# Side-chain changes in a nanobody directed at an AraC/XylS-type domain

## The starting interface

The starting design was a 123-residue nanobody (VHH), modelled against an HTH araC/xylS-type domain-containing protein from Blastocatellia bacterium AA13. Every structure here was computed, as was every judgement of whether a change strengthened, weakened or preserved binding; nothing was measured.

Target sequence: MDHRIQRAVQFIEANYSKNISLHDLTKCANLSESHFLYLFKLEMKLSPAKYLKRSRIQKAAELLRSNEPVSIKEAMMSVGITDKSNFTRSFKAVFGVSPREYRAGIKEDQ

Starting nanobody: QVQLVETGGGLVQAGGSLRLSCVASGGSFRIFEMGWFRQAPGKERDFVAGIYLKAGFTYYQDSVKGRFTISRDNAKNTVYLQMNSLKPEDTAVYYCKAAAVSRSRSGSVSRVWGRGTLVTVSS

Structure prediction before any mutation:
Amino acid sequence: MDHRIQRAVQFIEANYSKNISLHDLTKCANLSESHFLYLFKLEMKLSPAKYLKRSRIQKAAELLRSNEPVSIKEAMMSVGITDKSNFTRSFKAVFGVSPREYRAGIKEDQ
Amino acid sequence: QVQLVETGGGLVQAGGSLRLSCVASGGSFRIFEMGWFRQAPGKERDFVAGIYLKAGFTYYQDSVKGRFTISRDNAKNTVYLQMNSLKPEDTAVYYCKAAAVSRSRSGSVSRVWGRGTLVTVSS
């Protein structure tokens, strides 16, 4: 992986819960906007915006799987997503089930 | 109702490999997660590995990490457990388990077990 794209990925992973602008990423990568978008999609197969969204959804799922799971609202807010409808839709796109259904899982034995 | 059929168990020497399969069938439910559990004689049924079918996200009990690999073939409704570097302590009945959602009742999750397949690892 190109080290400039790796730096942008690391920045996203460290800051996914906060607002991230395209300027933040291009500054971190030390690339022009057009070159950054091209190279990021070439290396990652996703736009930076889609990568951030996927990262947030994956992190929310980790919180919901934990031994002491937080509420769905807490997980959503912890990863920087404020729109419940968008969160549910995005979560279903990744996992095929709602956050509530996901939490139930195969390890939830009584 | 979802039904699970495990295959691939048998007798194998320590250090050997074995591949388990679990085929899922059933009409009214959509399976979103599958996994493997095992039960050694006189012990409780313990988690081994799990997979979320759409995302392909996998997770493992620590004792099997690096030796066992769970995978899926969604076209065949099948989940696999590749078991390498087998040890006598891996001897158990291995059960497939699935979590599924009903098409008719939102938020309701059903959990189904297979009948199990015996794995014996000799020293």
């Amino acid at each position: 992986m190109d080290h400039r794209i790796q730096r942008a990925v690391q920045f996203i992973e460290a800051n996914y819960s906060k607002n991230i602008s395209l300027h933040d990423l291009t500054k971190c990568a030390n690339l022009s906007e057009s070159h950054f978008l091209y190279l990021f999609k070439l290396e990652m197969k996703l736009s930076p915006a889609k990568y951030l969204k996927r990262s947030r959804i994956q992190k929310a799922a980790e919180l919901l799987r934990s031994n002491e799971p937080v509420s769905i609202k807490e997980a959503m807010m912890s990863v920087g997503i404020t729109d419940k409808s968008n969160f549910t839709r995005s979560f279903k796109a990744v996992f095929g089930v709602s956050p509530r259904e996901y939490r139930a899982g195969i390890k939830e034995d009584q | 109702q979802v039904q699970l059929v495990e295959t691939g168990g048998g007798l194998v020497q320590a250090g050997g490999s074995l591949r388990l399969s679990c085929v899922a069938s059933g009409g009214s439910f959509r399976i979103f997660e599958m996994g493997w559990f095992r039960q050694a004689p006189g012990k409780e049924r313990d988690f081994v590995a799990g997979i979320y079918l759409k995302a392909g996200f996998t997770y493992y009990q620590d004792s099997v990490k690096g030796r066992f690999t769970i995978s899926r073939d969604n076209a065949k409704n099948t989940v696999y457990l590749q078991m390498n570097s087998l040890k006598p302590e891996d001897t158990a009945v291995y059960y497939c388990k699935a979590a599924a959602v009903s098409r008719s009742r939102s938020g309701s999750v059903s959990r189904v077990w297979g009948r199990g397949t015996l794995v014996t690892v000799s020293s």

Numbering runs sequentially along each chain, not by an antibody scheme. All three binding loops engaged the target, mainly near its C-terminal end. CDR1 lay across the target's G96, V97, E101, G105 and I106. CDR2 met the target's R65, V94, F95, Y102 and K107, while CDR3 followed the target from E101 to D109. The binder's framework residue F37 also touched the target's I106. Each trial altered the running best, initially this design, and was compared with it.

## CDR3 and the target's C-terminal end

The first trial combined S28T in CDR1 with R111K in CDR3. The binder's S28 had no lasting contact, while its R111 hydrogen-bonded to the backbone of the target's A104 and G105. Per the model, the pair probably enhanced recognition of the target, and both changes were carried forward. T28 remained uninvolved, but K111 formed a salt bridge and a backbone hydrogen bond with the target's E108. This charge pairing may explain the gain, although neither change was isolated.

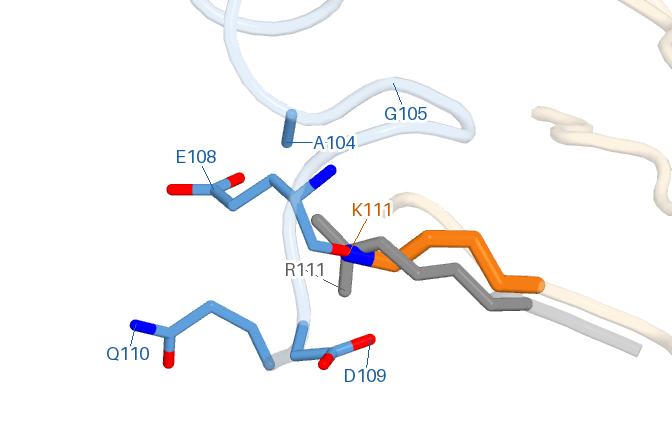
R111K near the target's A104, G105, E108 and D109, with the old side chain gray, the new one orange and target residues blue. Each close-up shows one of several predicted models, with close polar atoms joined by dashes; some don't hold up in repeat predictions, and the text doesn't count them.

The next trial made S106T and V109S. The binder's S106 only grazed the target's E101, whereas its V109 rested against the target's E101 and A104. Together the changes greatly decreased predicted affinity. The variant could not be placed reliably, so any explanation is tentative, but serine would offer less nonpolar surface than valine.

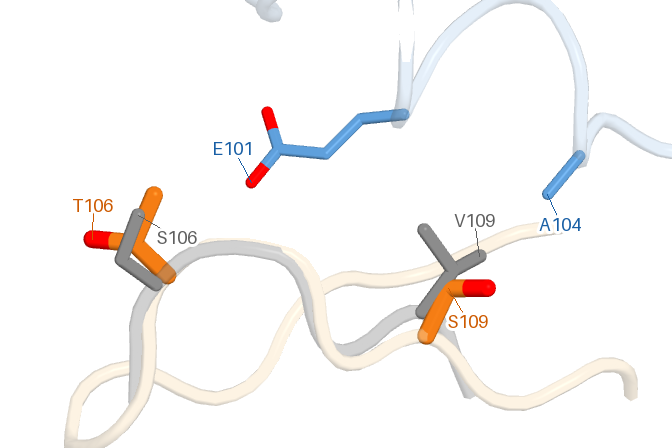
V109S and S106T with the target's E101 and A104.

The same two residues beside the target's E101 were then replaced by S106M and V109I. Against the running best, this variant was predicted to be much weaker, and its placement was uncertain. Isoleucine preserves the greasy, branched character of valine, so the site may demand a particular size, though the methionine could also have been responsible.

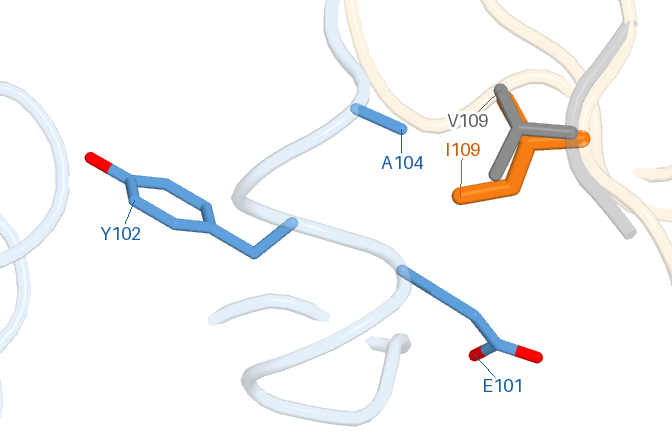
V109I, laid onto the earlier design's pose, with the target's E101, Y102 and A104.

## CDR1, CDR2 and their neighbours

G35R and F57T altered two binder residues with marginal contacts, G35 near the target's I106 and F57 near its Q58. The model suggested that recognition was severely impaired, and gave no trustworthy complex. Position 35 usually faces inward in a nanobody, where a long, charged arginine may not have fitted.

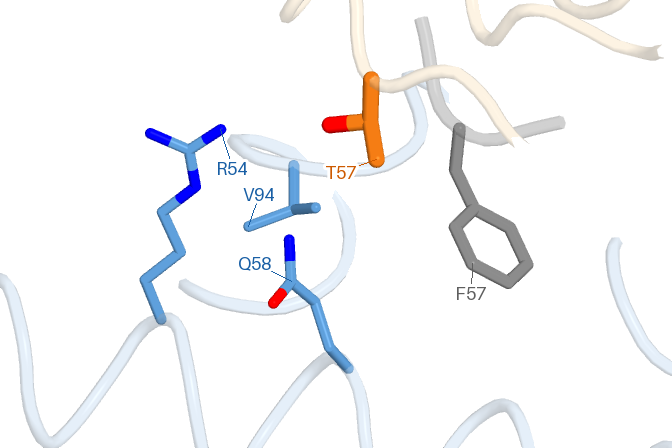
F57T with the target's R54, Q58 and V94.

F32L and G107L came next. The binder's F32 leaned on the target's V97, and the backbone of its G107 hydrogen-bonded to the target's E101. Computed affinity fell steeply, and no dependable binding arrangement emerged. Glycine permits backbone angles that leucine disfavors, so the loop may have lost its shape; removing the aromatic ring may also have mattered.

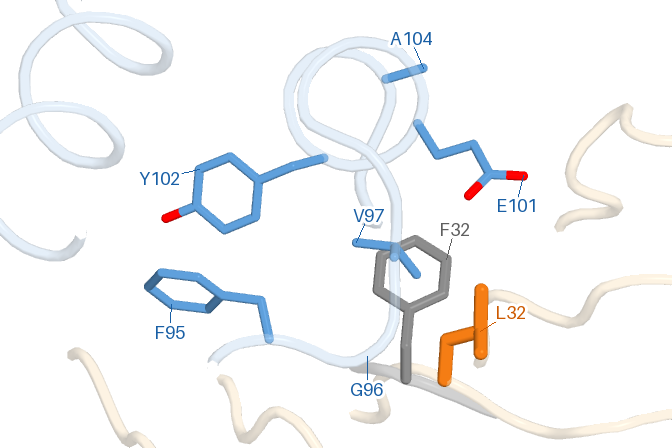
F32L with the target's F95, G96, V97, E101 and Y102.

In CDR2, A55R and Y59L replaced residues that touched the target's V94 and K107, respectively. The modelled binding was far weaker than that of the running best. The variant's position was unresolved, but a bulky cation seemed a poor substitute for a methyl group against valine.

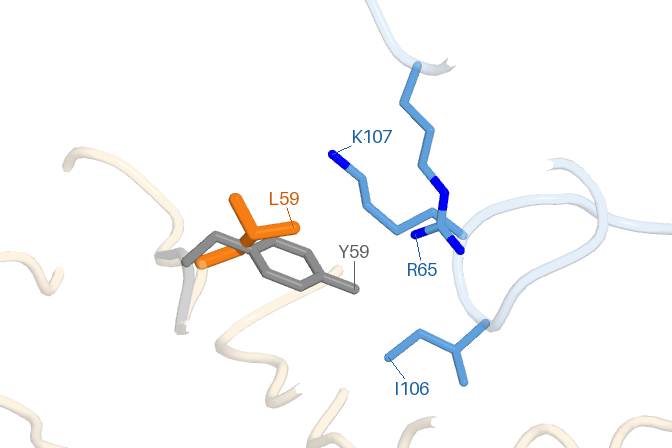
Y59L, laid onto the earlier design's pose, with the target's R65, I106 and K107.

E33A was paired with F57L. The binder's E33 had formed a salt bridge with the target's R65, besides touching the target's I106 and hydrogen-bonding to its backbone; the binder's F57 brushed the target's Q58. According to the model, the pair probably impaired recognition. L57 settled against the target's R65 and F95, but A33 kept only a faint contact with the target's I106. The new packing apparently did not repay the lost polar bonds.

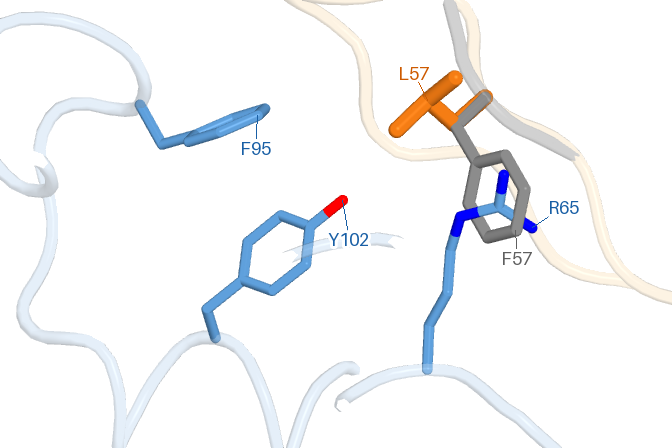
F57L with the target's R65, F95 and Y102, the old binder laid onto the new pose.

## The stem and tip of CDR3

R30S in CDR1 accompanied K97F at the base of CDR3. The binder's R30 hydrogen-bonded to the backbone of the target's G96, while its K97 engaged the target's I106 by packing and a backbone hydrogen bond, and D109 by a salt bridge. The changes sharply lowered predicted affinity. S30 lost steady contact, and F97 retained only the packing. Neither replacement could reproduce the polar reach of a long basic side chain, which plausibly explained the decline.

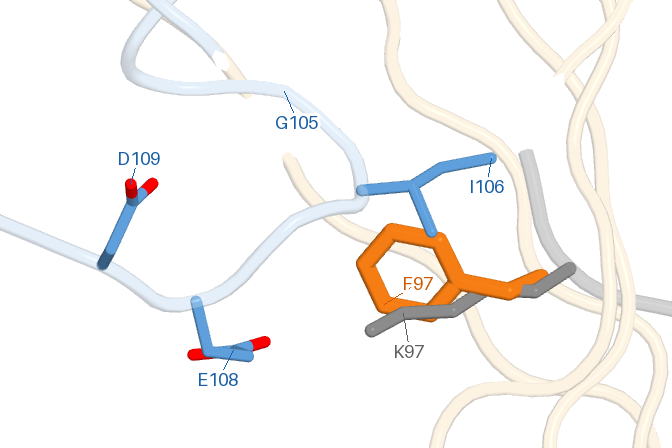
K97F with the target's G105, I106, E108 and D109.

V109P and K111R altered the valine against the target's E101 and A104 and the lysine paired with the target's E108. Relative to the running best, binding was computed to be much weaker, with no credible placement. Since the starting design had accommodated R111, suspicion fell mainly on proline, which restricts the backbone and lacks an amide hydrogen.

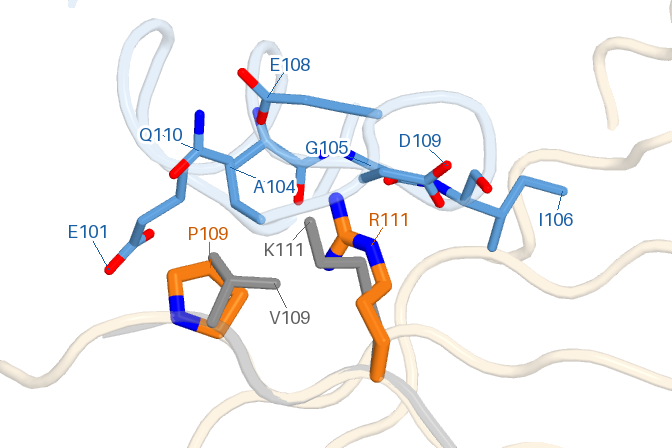
K111R and V109P, laid onto the earlier design's pose, with the target's E101, A104, G105 and E108.

S106R and G107R placed arginines where the binder's serine had skimmed the target's E101 and its glycine had bonded to that glutamate. In the model, recognition probably suffered heavily, and the complex was ill-defined. Any attraction to the glutamate was perhaps outweighed by losing glycine or by repulsion from the target's nearby R100.

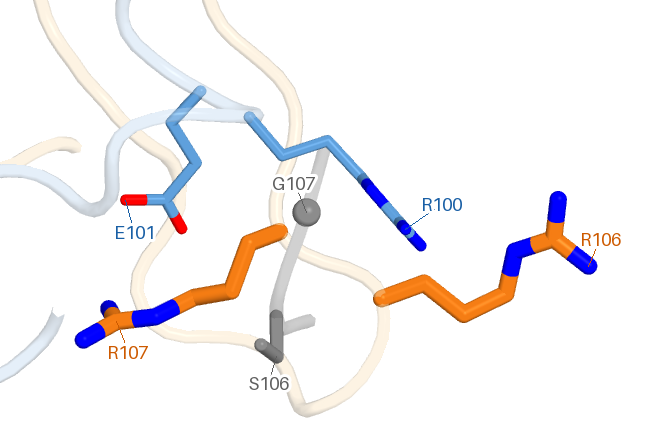
G107R and S106R with the target's R100 and E101.

G35A and S106P changed residues that made only light contact with the target's I106 and E101, respectively. Within the binder, these changes increased predicted affinity, and both joined the running best. A35 now pressed against the target's I106, while P106 remained peripheral; the binder's K97 and K111 lost their hydrogen bonds to the target's backbone. A methyl group may have filled a space too small for arginine, and proline may have steadied the loop, but their contributions were not separated.

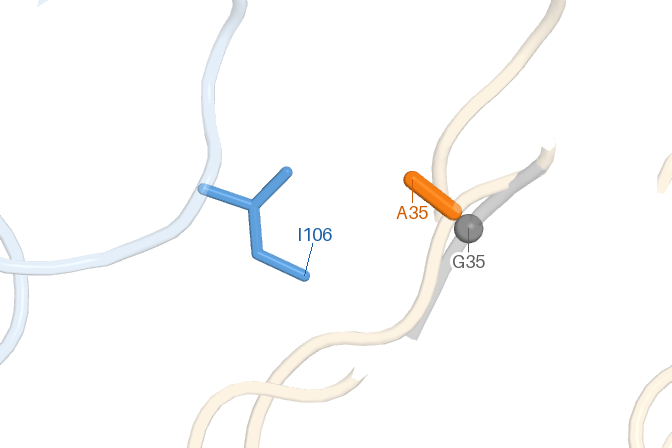
G35A with the target's I106.

## Around the target's I106 and Y102

E33S and Y59E followed. The binder's E33 still touched the target's I106 and bonded to its backbone, while Y59 lightly contacted the target's R65, I106 and E108. Compared with the running best, the variant was predicted to bind far more weakly. E59 gained a salt bridge with the target's R65, but S33 lost contact, and the binder's A35 and F37 came away from the target's I106. Holding that isoleucine seemed to matter more than the new charge pair.

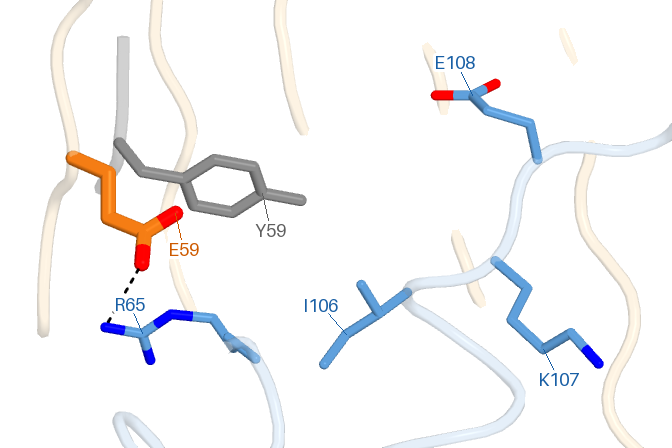
Y59E with the target's R65, I106, K107 and E108.

E33Q altered the same glutamate at the target's I106, while Y52G removed a ring that lay against the target's F95 and Y102 and hydrogen-bonded to the latter. The model indicated a probable severe loss of recognition and could not settle on a binding mode. The missing charge, a more flexible CDR2, or both might have been responsible.

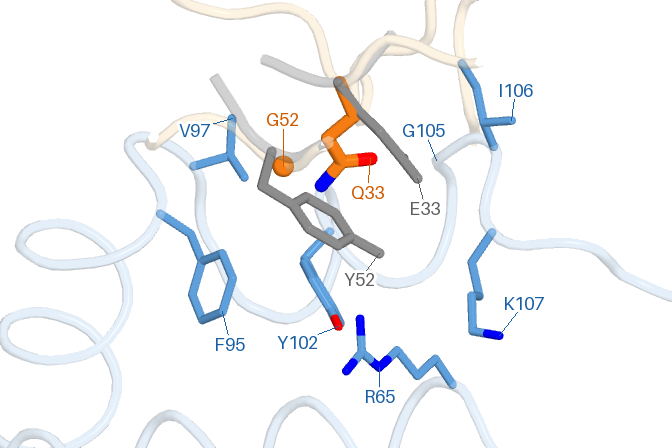
E33Q and Y52G, laid onto the earlier design's pose, with the target's R65, F95, Y102 and I106.

K97S and A99V changed two binder residues that touched the target's I106, with A99 also against its G105. Expected affinity dropped greatly, and the variant had no reliable orientation. Serine probably lacked the necessary reach, while valine may have crowded the close approach to the target's helix.

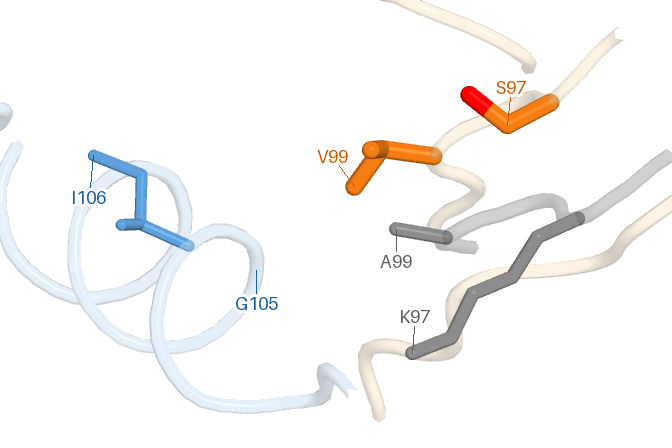
A99V and K97S with the target's G105 and I106.

K97R and G107L replaced the lysine against the target's I106 and the glycine bonded to its E101. Set against the running best, predicted binding was much weaker. The binder shifted: R97 formed a salt bridge with the target's D109 and L107 met its R100, but the bond to the target's E101 disappeared, as did the hold of the binder's E33 on the target's I106. Keeping a positive charge was apparently insufficient in this combination.

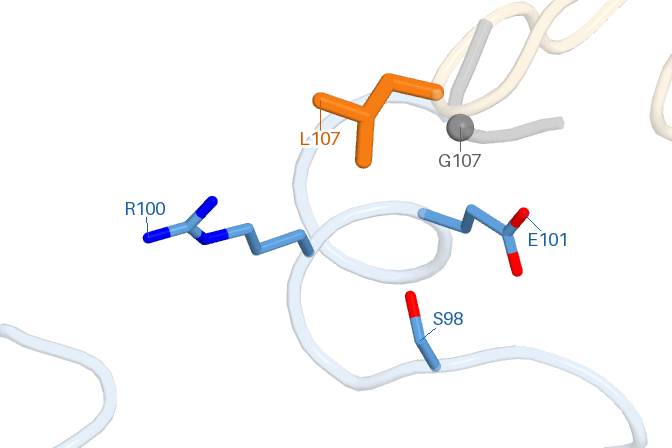
G107L with the target's S98, R100 and E101.

Y52W and Y59F exchanged the tyrosine at the target's F95 and Y102, and the one brushing its R65, I106 and E108, for other aromatics. Per the model, recognition was probably much impaired. W52 still touched both target rings but made no hydrogen bond, and F59 only grazed the target's R65. These modest contact differences did not explain so large a decline.

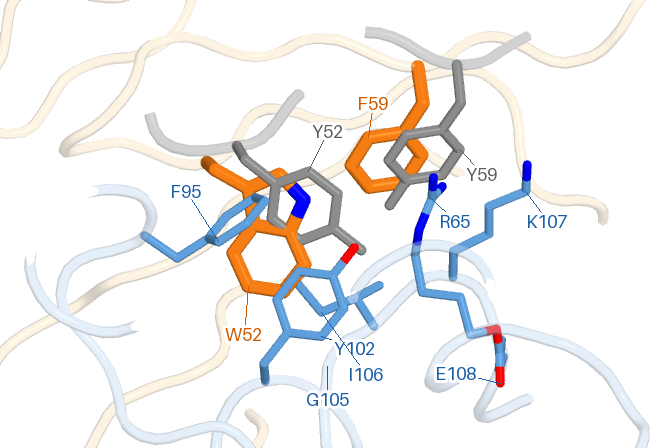
Y52W and Y59F with the target's R65, F95, Y102 and I106.

Y52A shortened that same tyrosine at the target's F95 and Y102, and S108E replaced a binder serine with no persistent contact. The pair raised the binder's predicted affinity, and both changes were kept. A52 still touched the target's F95, and the binder's F32 and E33 now engaged the target's Y102, although A35 left the target's I106. The binder's E108 made no steady contact. Alanine may have given its neighbours room without the flexibility of glycine, though an indirect effect of the new charge remained possible.

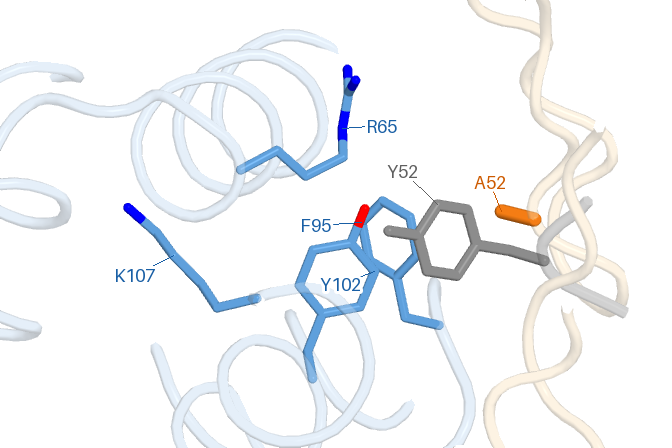
Y52A with the target's R65, F95, Y102 and K107.

## The resulting complex

The best design overall carried S28T, G35A, Y52A, S106P, S108E and R111K. It was predicted to bind far better than the starting nanobody, with moderate confidence in its modelled interface.

Final nanobody: QVQLVETGGGLVQAGGSLRLSCVASGGTFRIFEMAWFRQAPGKERDFVAGIALKAGFTYYQDSVKGRFTISRDNAKNTVYLQMNSLKPEDTAVYYCKAAAVSRSRPGEVSKVWGRGTLVTVSS

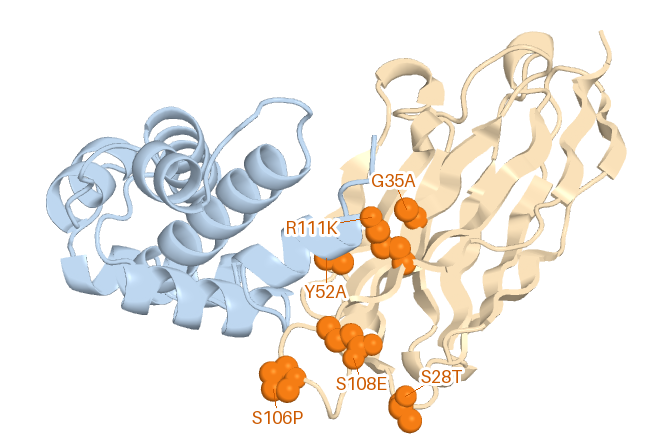
The whole final complex, with the target pale blue, the binder pale orange and side chains that differ from the start as orange spheres.

## What this target wants from a binder

The predictions favored close packing on the target's V94, F95, V97 and Y102, supplied by the binder's aromatic F32 and F57 and small A52 and A55, with Y59 against the target's R65. Along the target's helix from E101 to I106, they favored compact A99, V101 and V109 in the binder, and glycine at its position 107 for the backbone bond to the target's E101.

Long charged side chains supplied polar anchors. The binder's R30, K54, K97 and K111 bonded to the target's backbone, with K111 also pairing with the target's D109, while the binder's E33 engaged the target's Y102 and I106. Alanine at binder position 35 and proline at 106 were favored together.

Because changes came in pairs, single-position preferences remain inferences. With that caveat, the predictions argued against replacing the binder's E33, Y59, K97, G107 or V109, even conservatively, against bulk at its positions 35, 52, 55 and 99, and against gaining a salt bridge at the cost of contact with the target's I106.